The target was a MoaD/ThiS family protein from Chloroflexota, possibly a single domain of it: MAAEGPQALSRQAPNGAWRLSHTAGEKRITVHVKLFTTLRRYRPGLNIGETLSVELPAGATVEQLLERLSLPEEVKTILVNGIVRDGAHAVADGDEVGLFPPVARG

The starting binder was a nanobody of 118 residues: QVQLVEYGGGSVQAGGYLRLSCVASGSNLRVLDMGWYRQAPGKERELVASIEDDGGTNYADSVKGRFTISRDNAKNTVYLQMNSLKPEDTAVYYCAAEVDFPYGRTYWGQGTQVTVSS

Residues are numbered sequentially along each chain, not by an antibody scheme. All structures and binding outcomes described here were computed, not measured.

The site on the target combined hydrophobic side chains (Phe36, Ile48, Val84, Phe100 and Val103) with Thr37 and three arginines: Arg40 and Arg41 in a helix, and Arg105 near the C-terminus. The nanobody initially met these arginines with acidic residues from all three CDRs, while its framework residues Tyr37 and Leu47 lay against the target loop bearing Asn47 and Ile48.

## Mutant 1: Val99 to Ser

Changing Val99 to Ser in CDR3 was predicted to be severely damaging. The valine had only grazed the target's Phe100, yet the mutant could not be placed on the target with confidence. So faint a contact does not explain the loss; valine may have supported the loop's shape in a way that small, polar serine could not.

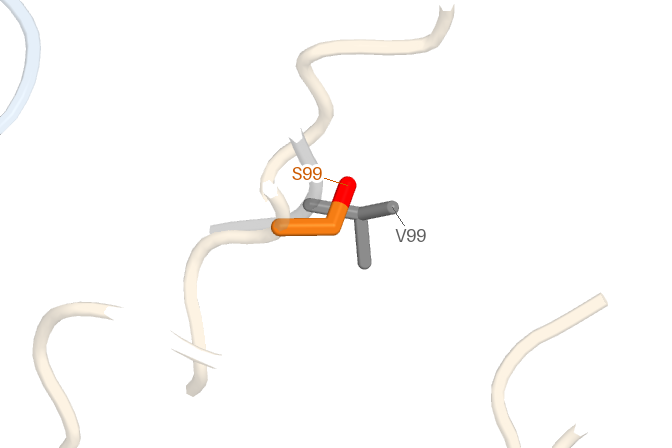
Val99 to Ser, with the old side chain gray and the new one orange; target residues are blue in these close-ups, but none is near enough to appear here. The close-ups each come from a single predicted structure, whose polar contacts are dashed; only those that persist from model to model count as bonds in the text.

## Mutant 2: Glu52 to Val

With Glu52 changed to Val in CDR2, the nanobody ranked far lower than the running best. The glutamate had formed a salt bridge with the target's Arg41, and no reliable binding mode emerged for the mutant. Short, branched valine probably lacked the reach to offer this helix anything in exchange.

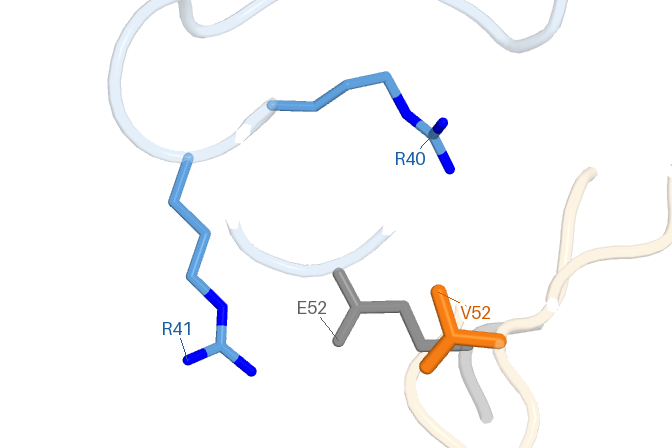
Glu52 to Val, with the target's Arg40 and Arg41.

## Mutant 3: Asp100 to Thr

The change of Asp100 to Thr in CDR3 was expected to reduce affinity sharply. Aspartate had sat at the margin of the target's Phe100 and Val103, and with threonine the arrangement of the complex became uncertain. Those slight contacts offer little explanation, so a role in shaping CDR3 seems more plausible.

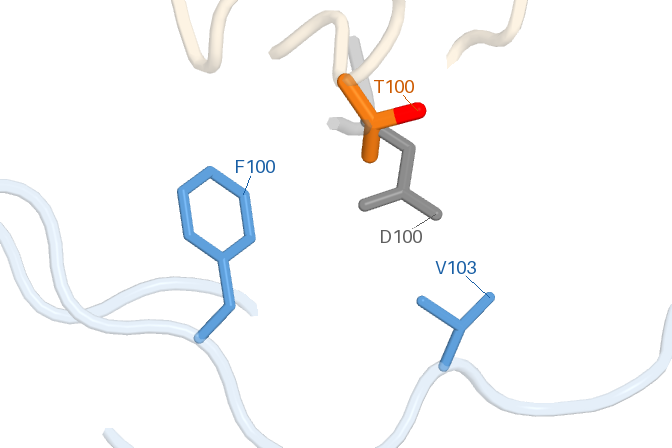
Asp100 to Thr, beside the target's Phe100 and Val103.

## Mutant 4: Leu32 to Ala

Changing Leu32 to Ala in CDR1 gave a mutant that scored far below the running best. Leucine had rested against the target's Thr37 and Phe100, and without it no convincing complex was found. A lone methyl group presumably left that largely nonpolar space unfilled.

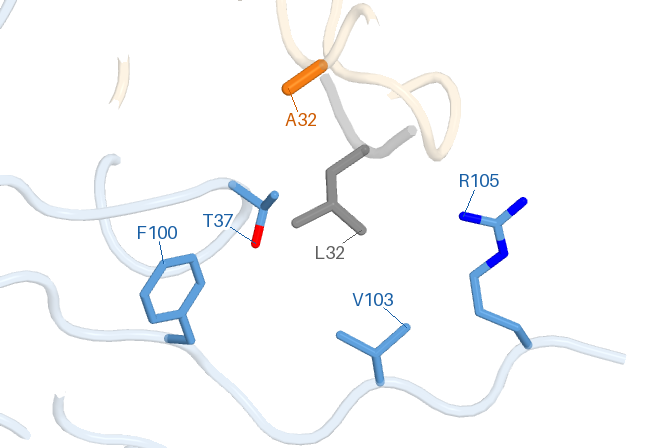
Leu32 to Ala, with the target's Thr37, Phe100, Val103 and Arg105.

## Mutant 5: Pro102 to Ala

When Pro102 in CDR3 became Ala, the nanobody was predicted to bind much more weakly. The proline had made no lasting contact with the target, but the mutant had no well-defined position on it. Since proline restricts the backbone, it may have held its neighbors in a useful conformation.

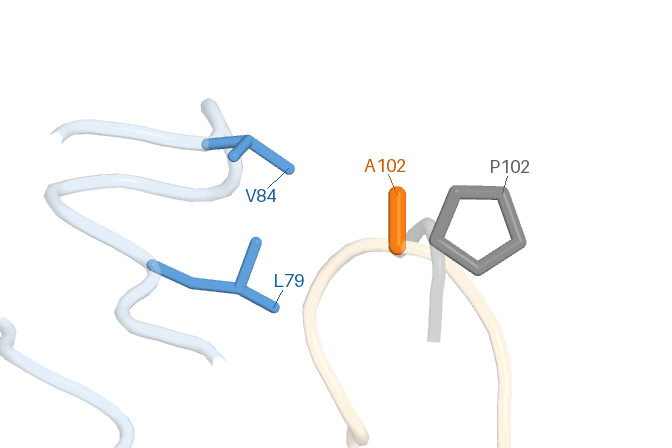
Pro102 to Ala, overlaid on the earlier design's pose, near the target's Leu79 and Val84.

## Mutant 6: Glu52 to Asp

Changing Glu52 to Asp in CDR2 was predicted to be highly damaging. Aspartate retained the charge that had paired with the target's Arg41, but the mutant could not be reliably positioned. It is one methylene shorter than glutamate, and together with the valine result this suggested that length mattered here.

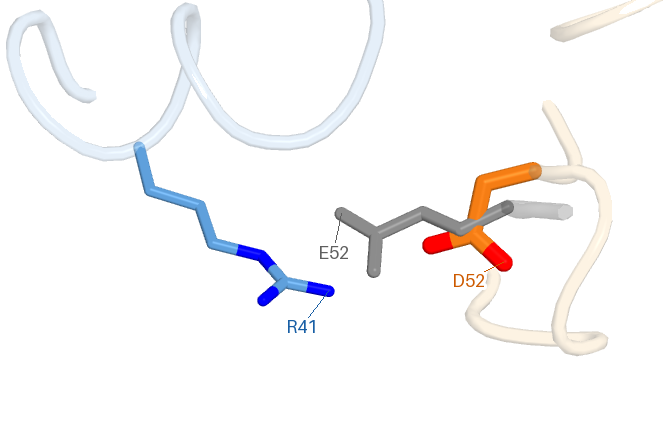
Glu52 to Asp, opposite the target's Arg41.

## Mutant 7: Val31 to Phe

The Val31 to Phe mutant in CDR1 ranked far lower than the running best. Val31 had used its backbone to hydrogen-bond with the target's Arg105, which phenylalanine could in principle also do. No dependable complex emerged, however, perhaps because the large ring disturbed the lie of CDR1.

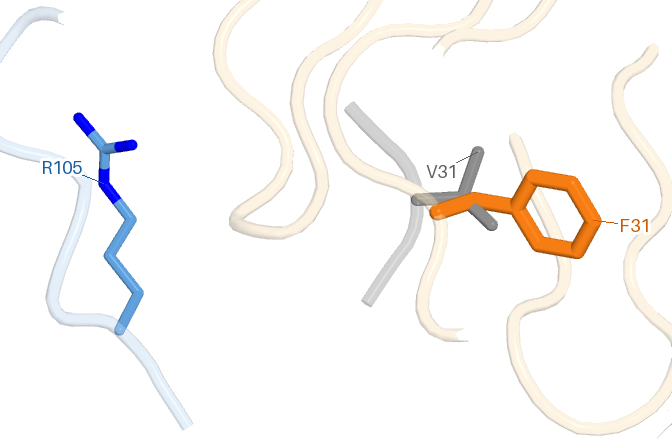
Val31 to Phe, next to the target's Arg105.

## Mutant 8: Asp100 to Glu

Changing Asp100 to Glu in CDR3 was expected to reduce affinity. The aspartate had only brushed the target's Phe100 and Val103, but lengthening it left the binding mode unresolved. Keeping the charge softened the loss relative to threonine without preventing it, so aspartate's particular geometry probably counted too.

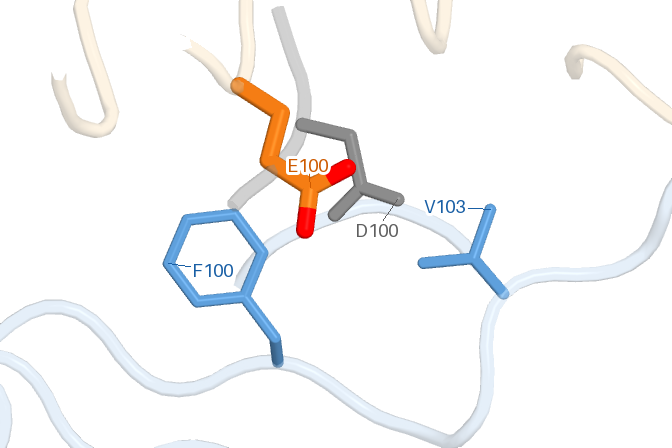
Asp100 to Glu, with the target's Phe100 and Val103.

## Mutant 9: Thr106 to Lys

With Thr106 changed to Lys in CDR3, the nanobody was predicted to bind far more weakly. Threonine had nestled against the target's Gly49, whereas the mutant found no credible placement. A long, positive side chain may have been ill suited to such a close approach, especially near the target's Lys34. The starting design remained the running best.

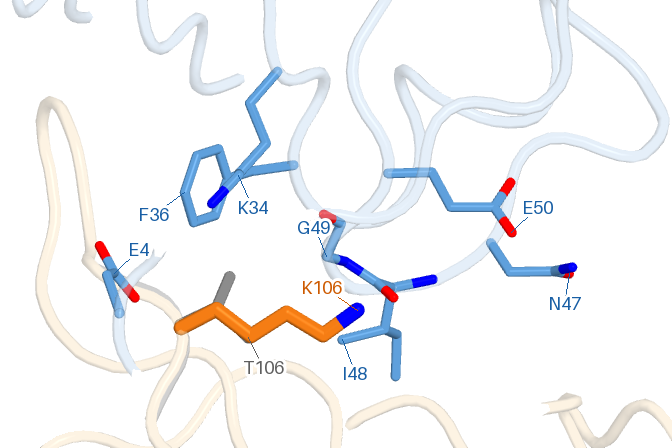
Thr106 to Lys, overlaid on the earlier design's pose, among target residues including Lys34, Phe36, Gly49 and Glu50.

## Mutant 10: Asn58 to Lys

Changing Asn58 to Lys in CDR2 was expected to enhance affinity. Asparagine had scarcely reached the target's Asn47, but the longer lysine hydrogen-bonded to it, and the binder's Tyr37 gained packing against the target's Ile48. Elsewhere, the binder's Asp53 and Asn73 stopped packing against the target's Arg105. A firmer hold on the Asn47 loop apparently outweighed that, and this mutant became the running best.

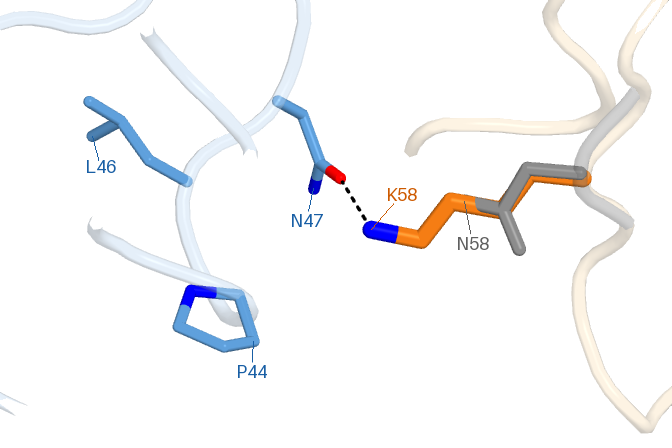
Asn58 to Lys, with the target's Pro44, Leu46 and Asn47.

## Mutant 11: Glu98 to Asp

Changing Glu98 to Asp in CDR3 was predicted to be tolerated, scoring about level with the running best. Aspartate kept the packing against the target's Phe36 and Ile48 and the salt bridge with Arg40, but lost the hydrogen bond to the backbone of Thr37. The binder's Asp33 also lost its packing against that threonine, while Asp53 gained a salt bridge with the target's Arg105, possibly in compensation. The change was not kept.

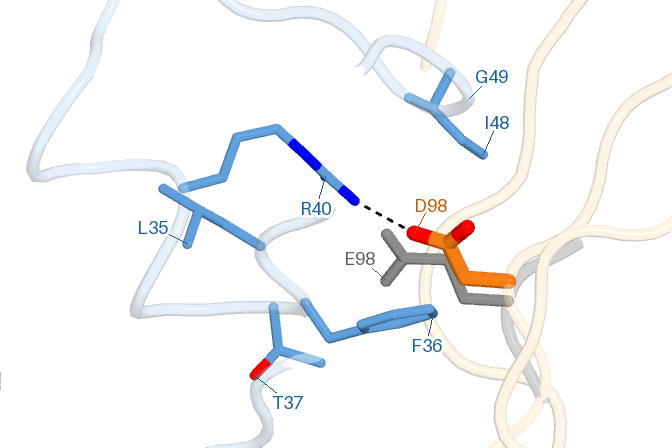
Glu98 to Asp, with target residues including Phe36, Thr37, Arg40 and Ile48.

## Mutant 12: Glu52 to Met

When Glu52 in CDR2 became Met, the nanobody was predicted to bind more tightly. The salt bridge with the target's Arg41 gave way to packing against Thr37, Thr38 and Arg41, and the binder's Asp33 gained a hydrogen bond to Thr37. The charge was therefore dispensable, at least with Lys58 present. What methionine shares with glutamate, and valine and aspartate lack, is a long, flexible side chain, which was probably the real requirement. Met52 joined Lys58 in the running best.

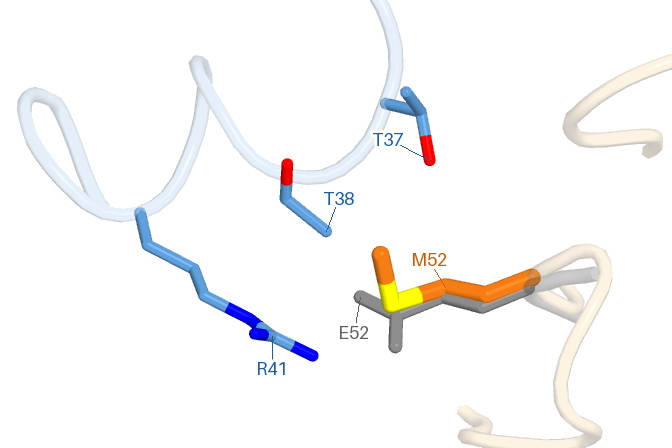
Glu52 to Met, with the target's Thr37, Thr38 and Arg41.

## Mutant 13: Glu98 to Asp alongside Met52

Changing Glu98 to Asp in this new background gave a mutant that ranked lower than the running best. Again aspartate kept its contacts with the target's Phe36, Ile48 and Arg40 and lost the hydrogen bond to the Thr37 backbone. This time the binder's Asp33 lost both its packing and its new hydrogen bond with Thr37, and Met52 came away from the target's Arg41. The same shortening probably cost more because there was now a fuller network to disrupt, with no gain to offset it. Glu98 stayed.

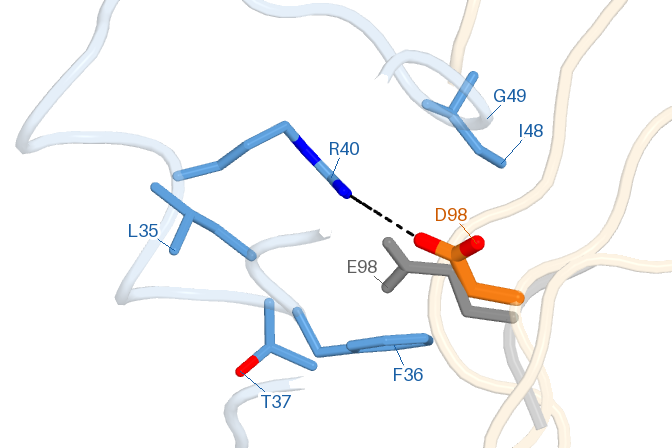
Glu98 to Asp, surrounded by target residues including Phe36, Thr37, Arg40 and Ile48.

## Mutant 14: Phe101 to Pro

The change of Phe101 to Pro in CDR3 was predicted to be advantageous. Phenylalanine had lain against the target's Leu79 and Val84, whereas proline settled against Thr77 and Phe100. The binder's Asp53 also gained packing and a salt bridge with the target's Arg105. The compact ring may have fitted this strand surface better while stiffening the loop next to the binder's Pro102. Pro101 was carried into the running best.

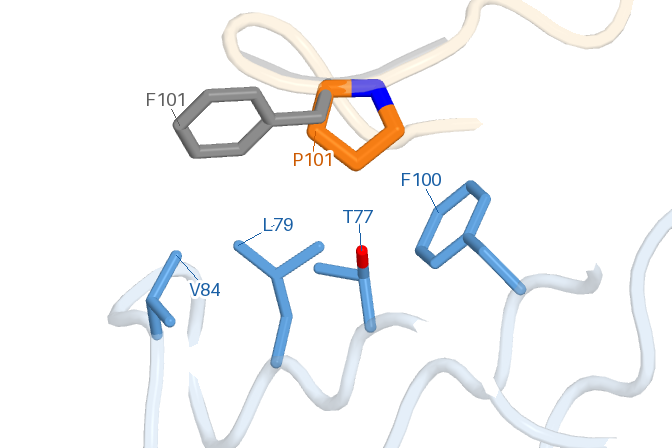
Phe101 to Pro, with the target's Thr77, Leu79, Val84 and Phe100.

## Mutant 15: Pro101 to Asp

Changing Pro101 to Asp in CDR3 was expected to reduce affinity greatly. In place of proline's fit against the target's Thr77 and Phe100, there was no trustworthy complex. Both phenylalanine and proline had been accommodated here, so the likely trouble was a charge on a mostly hydrophobic patch.

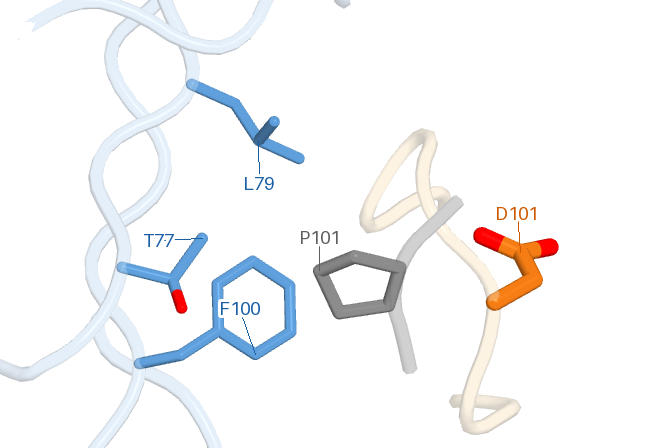
Pro101 to Asp, facing the target's Thr77, Leu79 and Phe100.

## Mutant 16: Leu32 to Tyr

The Leu32 to Tyr mutant in CDR1 scored below the running best. Leucine by now packed against the target's Thr37 and Val103, and tyrosine retained only Thr37. The binder's Asp53 also lost its packing against the target's Arg105. Taken with the heavier loss for alanine, this suggested a space that needed filling but suited a medium aliphatic side chain better than a flat ring.

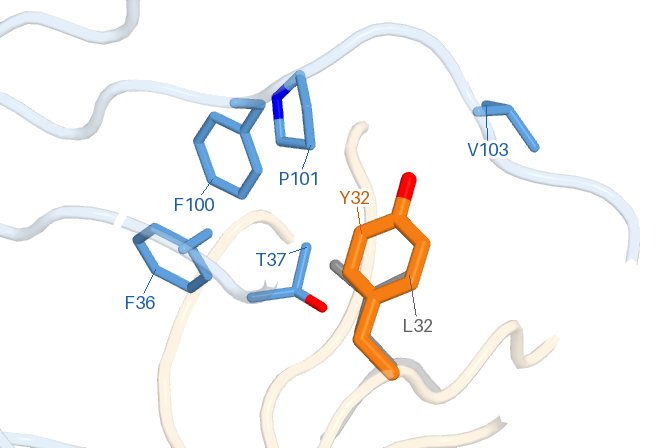
Leu32 to Tyr, with target residues including Thr37, Phe100 and Val103.

## Mutant 17: Asp53 to Glu

With Asp53 changed to Glu in CDR2, predicted affinity was essentially unchanged. Aspartate had packed against the target's Arg105 and formed a salt bridge with it, while glutamate merely skimmed Val103. That salt bridge had come and gone across earlier mutants and apparently contributed little. The running best kept Asp53.

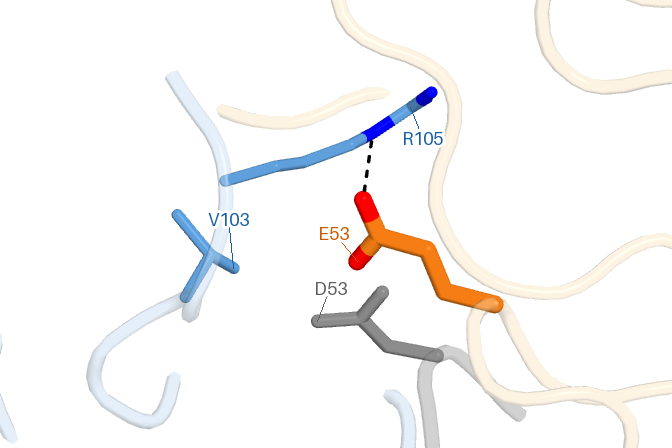
Asp53 to Glu, near the target's Val103 and Arg105.

## Mutant 18: Gly104 to Leu

Changing Gly104 to Leu in CDR3 was predicted to be very damaging. Glycine had lightly touched the target's Phe36, Leu79 and Phe100, and leucine packed against the latter two. However, hydrogen bonds were lost from the binder's Asp33 to the target's Thr37 and from the binder's Thr106 to the target's Lys34. The added bulk probably kept the nanobody from seating properly.

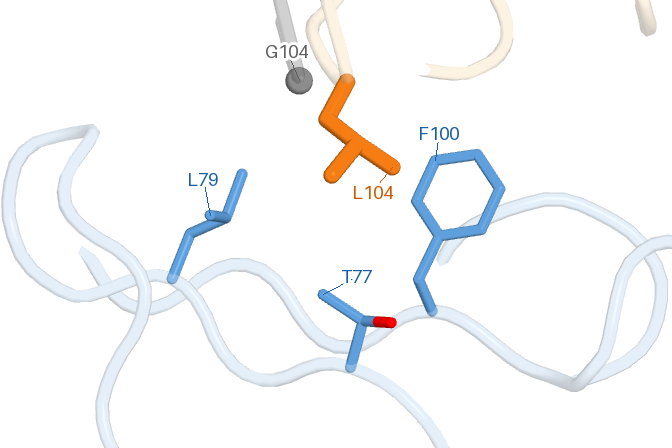
Gly104 to Leu, with the target's Thr77, Leu79 and Phe100.

## Mutant 19: Gly104 to Tyr

When Gly104 in CDR3 became Tyr, the mutant ranked far lower than the running best. Where glycine had made only glancing contact, tyrosine packed against the target's Thr77, Leu79 and Phe100. The binder's Pro101 lost its own contacts with Thr77 and Phe100, and Asp33 again lost its hydrogen bond to the target's Thr37. As with leucine, the new packing seemed to come at the expense of more valuable interactions.

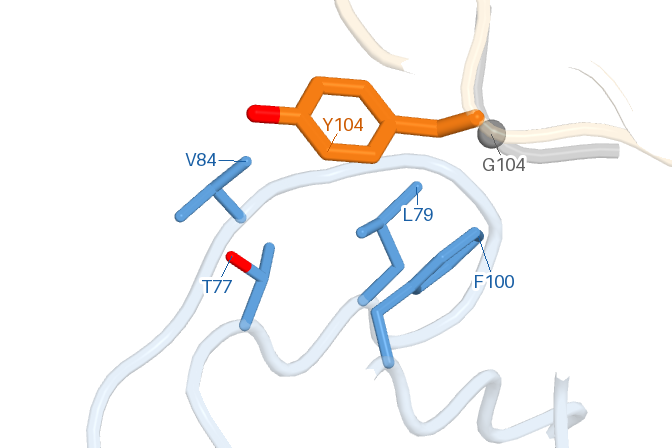
Gly104 to Tyr, with the target's Thr77, Leu79, Val84 and Phe100.

## The overall best design

The best design was mutant 14, which combined Asn58 to Lys, Glu52 to Met and Phe101 to Pro. It ranked far higher than the start, and its interface was predicted with confidence.

Its sequence was: QVQLVEYGGGSVQAGGYLRLSCVASGSNLRVLDMGWYRQAPGKERELVASIMDDGGTKYADSVKGRFTISRDNAKNTVYLQMNSLKPEDTAVYYCAAEVDPPYGRTYWGQGTQVTVSS

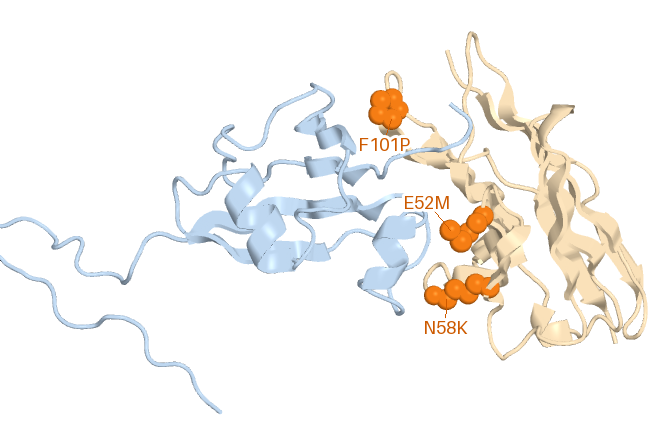
The final complex, with the target pale blue, the binder pale orange and the side chains that differ from the start as orange spheres.

## What this target wants from a binder

The predictions favored an acidic core, with the binder's Asp33 and Glu98 both pairing with the target's Arg40 and hydrogen-bonding to Thr37. Glutamate's full length became important once Met52 was present. Around that core they favored a medium aliphatic residue at binder position 32, against the target's Thr37 and Val103; a long, flexible one at 52, best as methionine against Thr38; and a nonpolar one at 101, best as proline against Thr77 and Phe100.

At the edge, they favored a long hydrogen-bond donor at binder position 58, where lysine reached the target's Asn47 and the backbone of Pro44. The binder's Tyr37 and Leu47 held the same loop, and Thr106 met the target's Lys34 and Gly49. Salt bridges to the target's Arg41 and Arg105 appeared expendable.

In the binder, the predictions argued against short side chains at 52, alanine or tyrosine at 32, bulk at 31 or 104, aspartate at 101 and lysine at 106. They also favored keeping Val99, Asp100 and Pro102, which made little contact with the target but probably gave CDR3 the shape it needed.